The target is an acyl-CoA thioesterase from Neisseriales, possibly a single domain of it. Its site combines a hydrophobic patch, formed by helices and strands, with a more polar, charged stretch. The binder is a 91-residue minibinder.

Target sequence: MPAFLKPVEIRWSDIDANRHMRHSAYADLCTHARVEWLQATGFGADYFARHGFGPVLFKESTEYLREARLGDRLTVDVELLGASADAARWRFRQTMRRDDGVAVAVHEVAGAWLDLAARKLIAPPDAMQAAMATLPKCADFAELPAPRDKAAADA

Starting binder: MRRVPGSYSVSMYFKALDGSDLYVYLYLVEDEDGKIWVAAELENENRGKMYVDYKKDLEEALKEYSEYLSEEDRKKIVEHAKMLLFFRQFR

Predicted starting complex, target first:
């Protein structure tokens, strides 16, 4: 069973002139699912404010496999595609599926946890690392490389 | 007033207190003075689109819709708005 599976309700304003879901709506729904996963695992706005960190995205992409229409029953998941050993850097994959199991889109994000005051990438608190470890890993999961400065310091 | 570039938005669904379907769409807007606000659009099957006054405190403004939204649901909307505002600082 996936660690997180969110039902998606397509609203009327998500529909384009051809009665299909707008491409931008996929990214918004996937972001909503990631935010709800954070909230469900104990990480709401107050948590991030108290600890002074939050997510920064470097890249996102969506592959559109099938069109989604008003009335489709969809779900979106959250899977871990990659993480650095300290979980400072991460990649997620999210697949949007119809209730018949057919994937309609695959969304991927790459990002990191950023300390607000220092404006530097950080390992998140242990509780966040533990929550991320509960996500299902993609079959092609890969550990992300260590920062270059740490590798140079070993020399 | 314009939508903040690069920010994400949130689309939520609720069964309203009258049994109708209610959708809530949250996004960030910037006014002419550069102040950032959370805009909320409500879509209801019986009343159509409704726009929450974004210059009011969102929690207080949502009380005007209490015949559709329970206190618990209004708190969920406010929590998502707080996340949107806080995460703005990271983009």

All structures and binding outcomes here are computed, not measured. Each variant is compared with the baseline, the best design so far.

Binder loop residue Ser9 hydrogen-bonds to target Asp28, while Phe87, in the binder's second helix, rests against target Leu38, Phe48 and Pro55. Tighter or looser binding after Ser9 to His and Phe87 to Thr?

Prediction: Much looser. His9 only grazes Asp28, and Thr87 makes no lasting contact. Lost hydrophobic packing is a likely cause, though the edits are not separated.

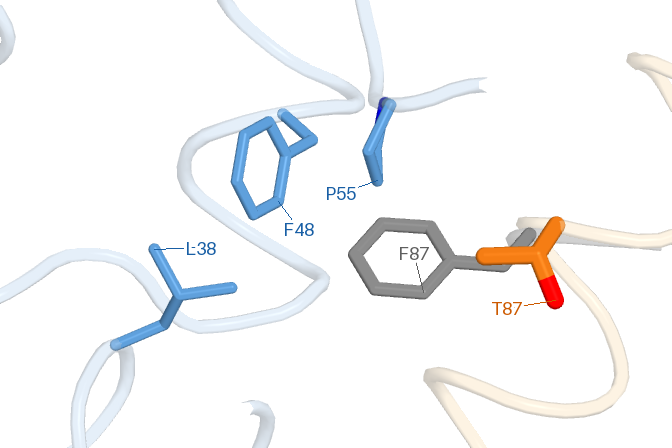
Phe87 to Thr, with the old side chain gray, the new one orange, and target Leu38, Phe48 and Pro55 blue. In every panel, a dashed line is a polar contact in that particular model; the description keeps to bonds found in a majority of the models.

Binder loop residue Tyr8 lies against target Thr31 and Val35. What is the expected outcome of Tyr8 to His?

Prediction: Binding is likely impaired. His8 keeps Thr31 but trades Val35 for target Leu57. The smaller, more polar ring may cover this surface less well.

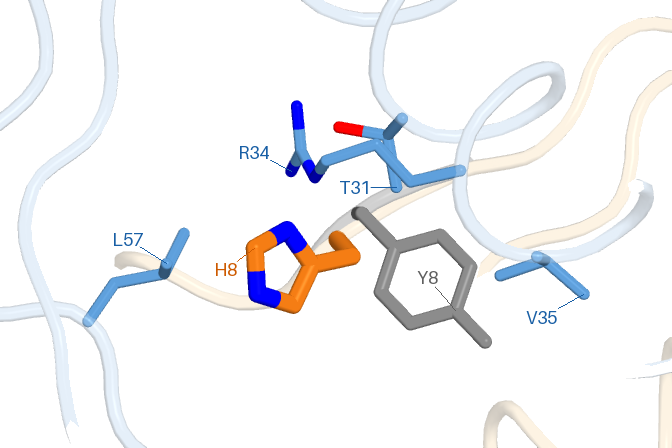
Tyr8 to His beside target Thr31, Val35 and Leu57.

Glu43, on the binder's third strand, forms a salt bridge with target Arg11 and touches Trp12; binder Phe87 meets Leu38, Phe48 and Pro55. Does Glu43 to Arg with Phe87 to Leu favor or disfavor binding?

Prediction: It disfavors binding. Arg43 finds no stable partner, and Leu87 retains only Pro55. Repulsion from Arg11 and reduced packing could both contribute.

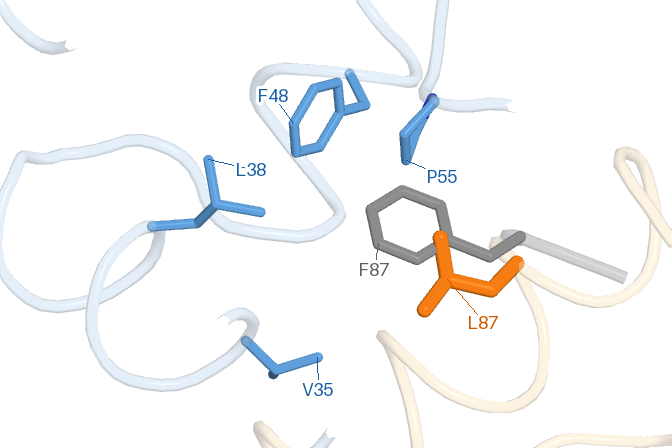
Phe87 to Leu beside target Leu38, Phe48 and Pro55.

Gln89, late in the binder's second helix, touches target Leu116 and makes a backbone hydrogen bond to Arg119. Is Gln89 to Lys a help, a hindrance or neither?

Prediction: A help, so Lys89 joins the baseline. It still touches Leu116, without the hydrogen bond in this model, and binder Phe87 gains target Val35. These small shifts do not clearly explain the gain.

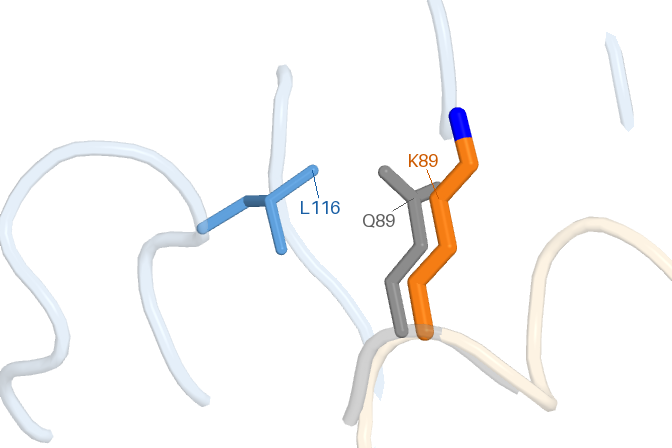
Gln89 to Lys beside target Leu116.

In the same binder helix, Glu79 hydrogen-bonds to the backbone of target Ala45, and Phe90 nestles against target Phe53, Gly54, Leu114 and Leu116. Is Glu79 to Pro with Phe90 to Trp enhancing, neutral or detrimental for affinity?

Prediction: Strongly detrimental. Pro79 bonds through its backbone to target Gln39 instead, Trp90 loses Phe53, and binder Glu43 loses its salt bridge. Proline may distort the helix, and the larger ring may fit poorly.

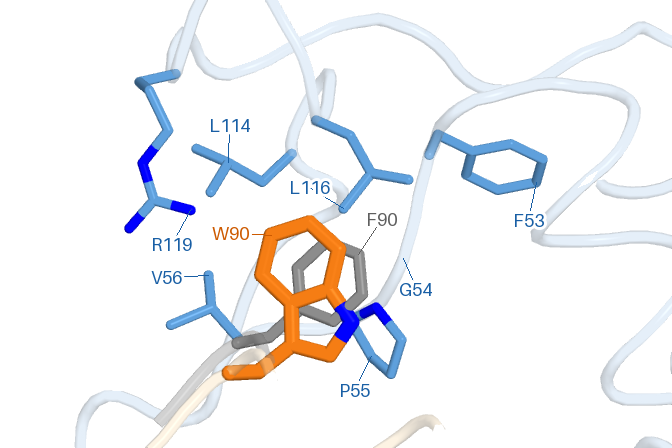
Phe90 to Trp beside target Phe53, Gly54, Leu114 and Leu116.

Binder Ser9 hydrogen-bonds to target Asp28. Is the Ser9 to Tyr variant a better binder than the baseline?

Prediction: No, a poorer one. Tyr9 touches Asp28 and hydrogen-bonds to target Arg11, which loses its salt bridge with binder Glu43. The bulky ring may disturb that charge pair.

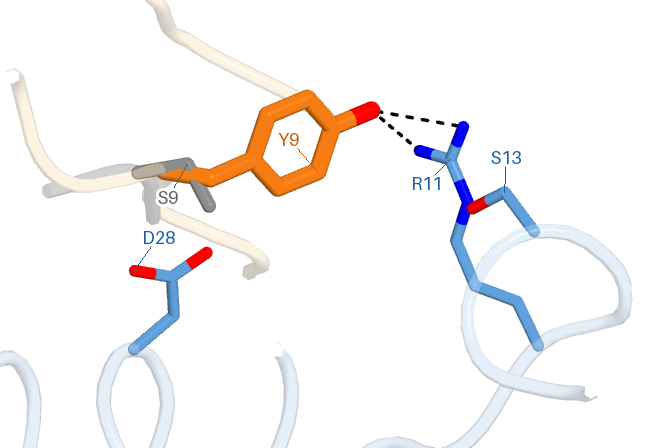
Ser9 to Tyr beside target Arg11, Ser13 and Asp28.

Val10, on the binder's first strand, touches target His32, while binder Phe90 meets Phe53, Gly54, Leu114 and Leu116. Tighter or looser after Val10 to Thr and Phe90 to Leu?

Prediction: Looser. Thr10 adds target Thr31; Leu90 reaches target Pro55, Val56 and Arg119 but leaves Phe53. Binder Glu79 and His80 lose hydrogen bonds to target Ala45 and Glu36, respectively. The losses may outweigh the gains, but neither edit can be singled out.

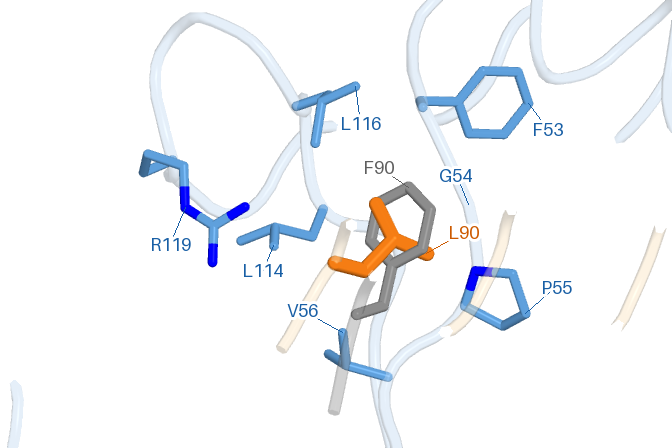
Phe90 to Leu beside target Phe53, Pro55, Val56 and Leu114.

Binder Phe87 now sits among target Val35, Leu38, Phe48 and Pro55. How should Phe87 to Ala compare with the baseline?

Prediction: Binding is likely to be severely impaired. Ala87 holds none of those contacts, suggesting that a methyl group leaves the hydrophobic pocket unfilled.

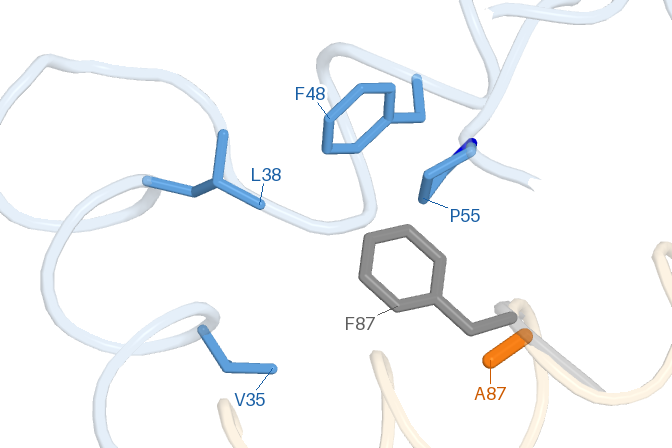
Phe87 to Ala beside target Val35, Leu38, Phe48 and Pro55.

Binder Glu43 pairs with target Arg11, and binder Glu79 bonds to the backbone of target Ala45. Does Glu43 to Leu with Glu79 to Gln favor or disfavor binding?

Prediction: It strongly disfavors binding. Both interactions vanish, leaving Leu43 and Gln79 merely brushing target Trp12 and Gln39, respectively. Leucine cannot form a salt bridge, and neutral glutamine may be a weaker hydrogen-bond acceptor; either could matter.

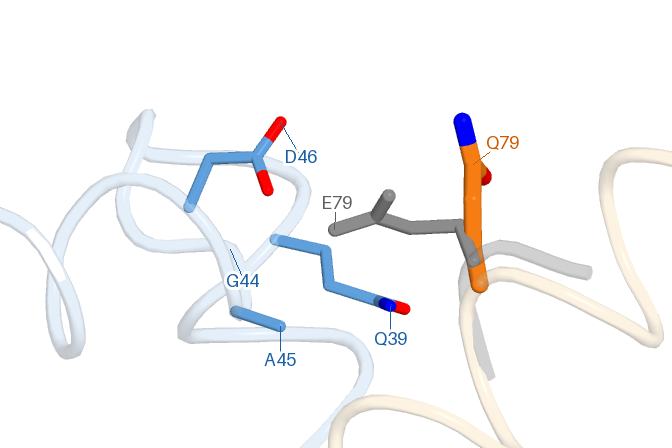
Glu79 to Gln beside target Gln39, Ala45 and Asp46.

Binder Glu79 accepts a hydrogen bond from the backbone of target Ala45. Is Glu79 to Arg enhancing, neutral or detrimental?

Prediction: Detrimental. Arg79 instead makes a backbone hydrogen bond to target Gln39, and binder Lys82 loses touch with Ala45. As with proline and glutamine, the original bond disappears, suggesting that this spot prefers an acidic acceptor.

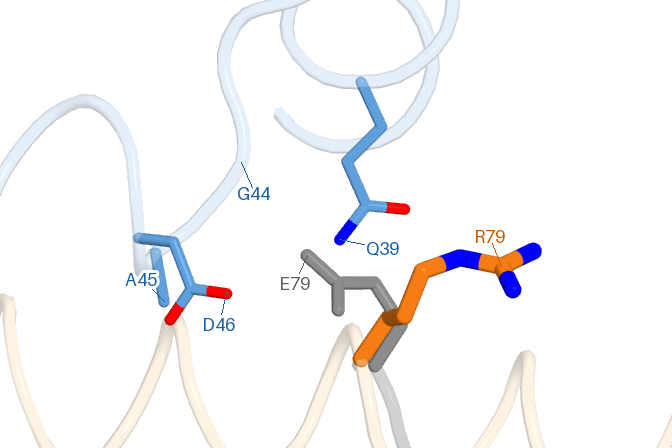
Glu79 to Arg beside target Gln39, Ala45 and Asp46.

Binder Ser9 bonds to target Asp28, while Tyr23, on the binder's second strand, scarcely reaches target Ile10. Is Ser9 to Ala with Tyr23 to Phe a help, a hindrance or neither?

Prediction: A help, and both edits carry forward. Ala9 only skims target Asp28 and Thr31, but Phe23 lies along target Glu9, Ile10, Arg11 and Trp12. Shedding the hydroxyl may let the ring settle closer, though neither edit is tested alone.

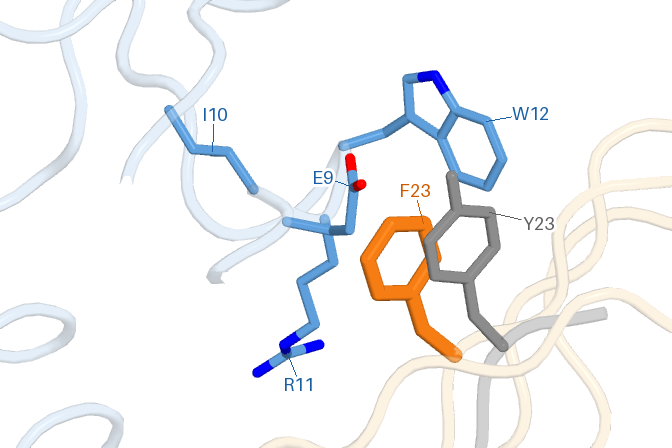
Tyr23 to Phe beside target Glu9, Ile10, Arg11 and Trp12.

On the binder's first and second strands, Tyr13 touches target Glu9 and Asp21 touches target Trp12. Does Tyr13 to His with Asp21 to Lys make a better binder?

Prediction: Yes, and this becomes the baseline. His13 spans target Pro7, Val8 and Glu9, while Lys21 forms a salt bridge with Glu9. Broader packing and complementary charge plausibly contribute, in unknown shares.

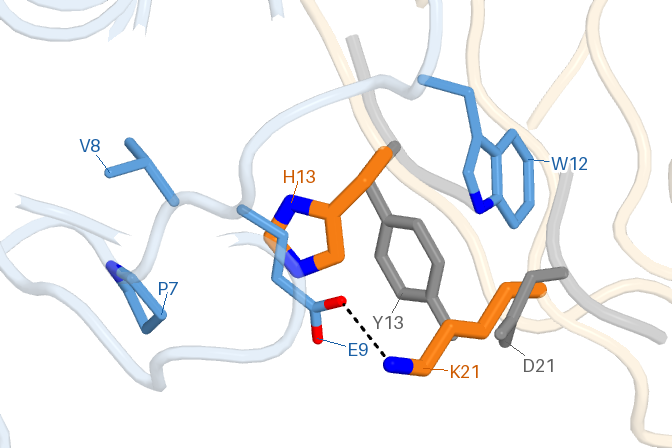
Tyr13 to His and Asp21 to Lys beside target Pro7, Val8, Glu9 and Trp12.

Binder Phe87 contacts target Leu38, Phe48 and Pro55. Tighter or looser after Phe87 to Ile?

Prediction: Much looser. Ile87 keeps only Pro55, as leucine does. Hydrophobicity alone seems insufficient without the ring's reach and flat shape.

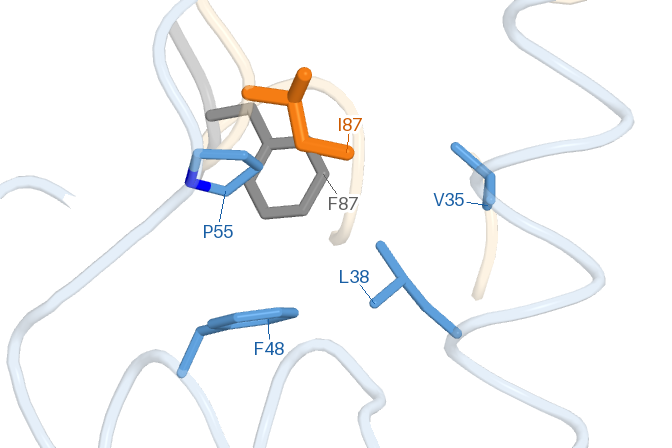
Phe87 to Ile beside target Leu38, Phe48 and Pro55.

Binder Val10 meets target Thr31 and His32, while Phe86, in the binder's second helix, leans on target Phe48 and Ala49. What is expected of Val10 to Gln with Phe86 to Ile?

Prediction: Binding is likely comparable, and the baseline stays. Gln10 touches target Val35 and hydrogen-bonds to His32, which loses its bond to the backbone of binder Ser11. Ile86 trades Phe48 for target Ala45. Gains and losses may cancel.

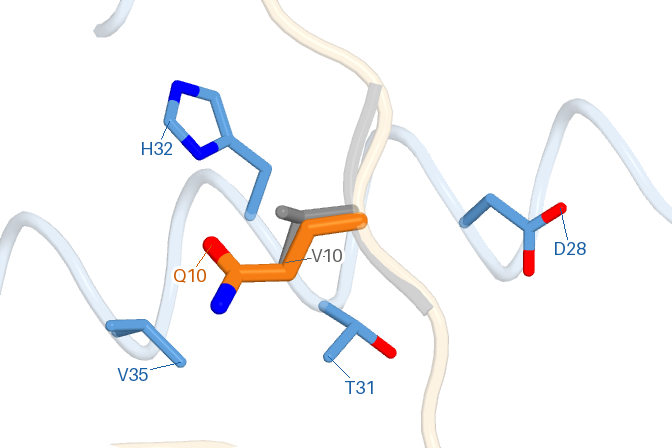
Val10 to Gln beside target Thr31, His32 and Val35.

With binder Val10 still against target Thr31 and His32, is Val10 to Ile enhancing, neutral or detrimental?

Prediction: Neutral, so valine stays. The isoleucine keeps His32 and exchanges Thr31 for target Val35, apparently an even trade.

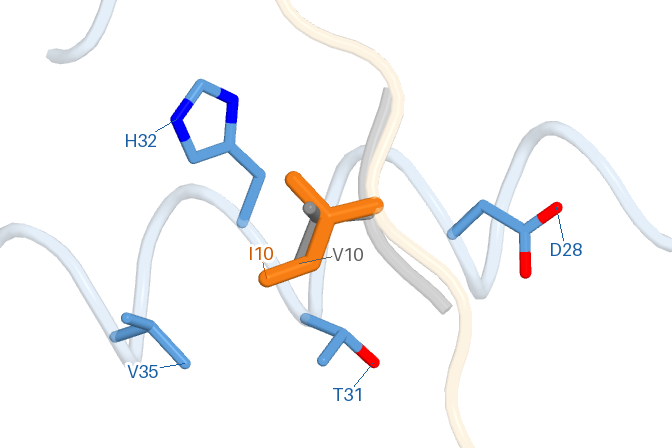
Val10 to Ile beside target Thr31, His32 and Val35.

The best design carries Ser9 to Ala, Tyr13 to His, Asp21 to Lys, Tyr23 to Phe and Gln89 to Lys. It is predicted to bind far better than the start, with a confidently modelled interface.

Final binder: MRRVPGSYAVSMHFKALDGSKLFVYLYLVEDEDGKIWVAAELENENRGKMYVDYKKDLEEALKEYSEYLSEEDRKKIVEHAKMLLFFRKFR

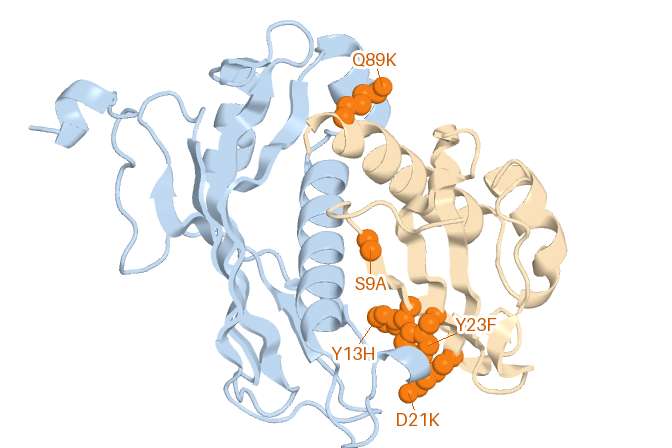
The final complex, with the target pale blue, the binder pale orange and the changed side chains as orange spheres.

The predictions favor a binder helix that covers the target's hydrophobic patch. The clearest preference is for binder Phe87 against target Leu38, Phe48 and Pro55, since every variant with a smaller, nonaromatic residue there fares worse. Binder Met83 and Phe90 extend this packing, although Met83 is never varied and Phe90 changes only in paired edits. Lysine is preferred to glutamine at binder position 89.

Among polar contacts, the predictions favor binder Glu79 at the backbone of target Ala45. On the evidence of paired edits, they also favor binder Glu43 facing target Arg11, binder Lys21 facing target Glu9, and the binder's His13 and Phe23 rings along target Pro7 to Trp12. Binder position 8 prefers tyrosine to histidine, while position 10 tolerates some variety. They argue against bulk at binder position 9, removing the acids at 43 and 79, and giving up the ring at 87.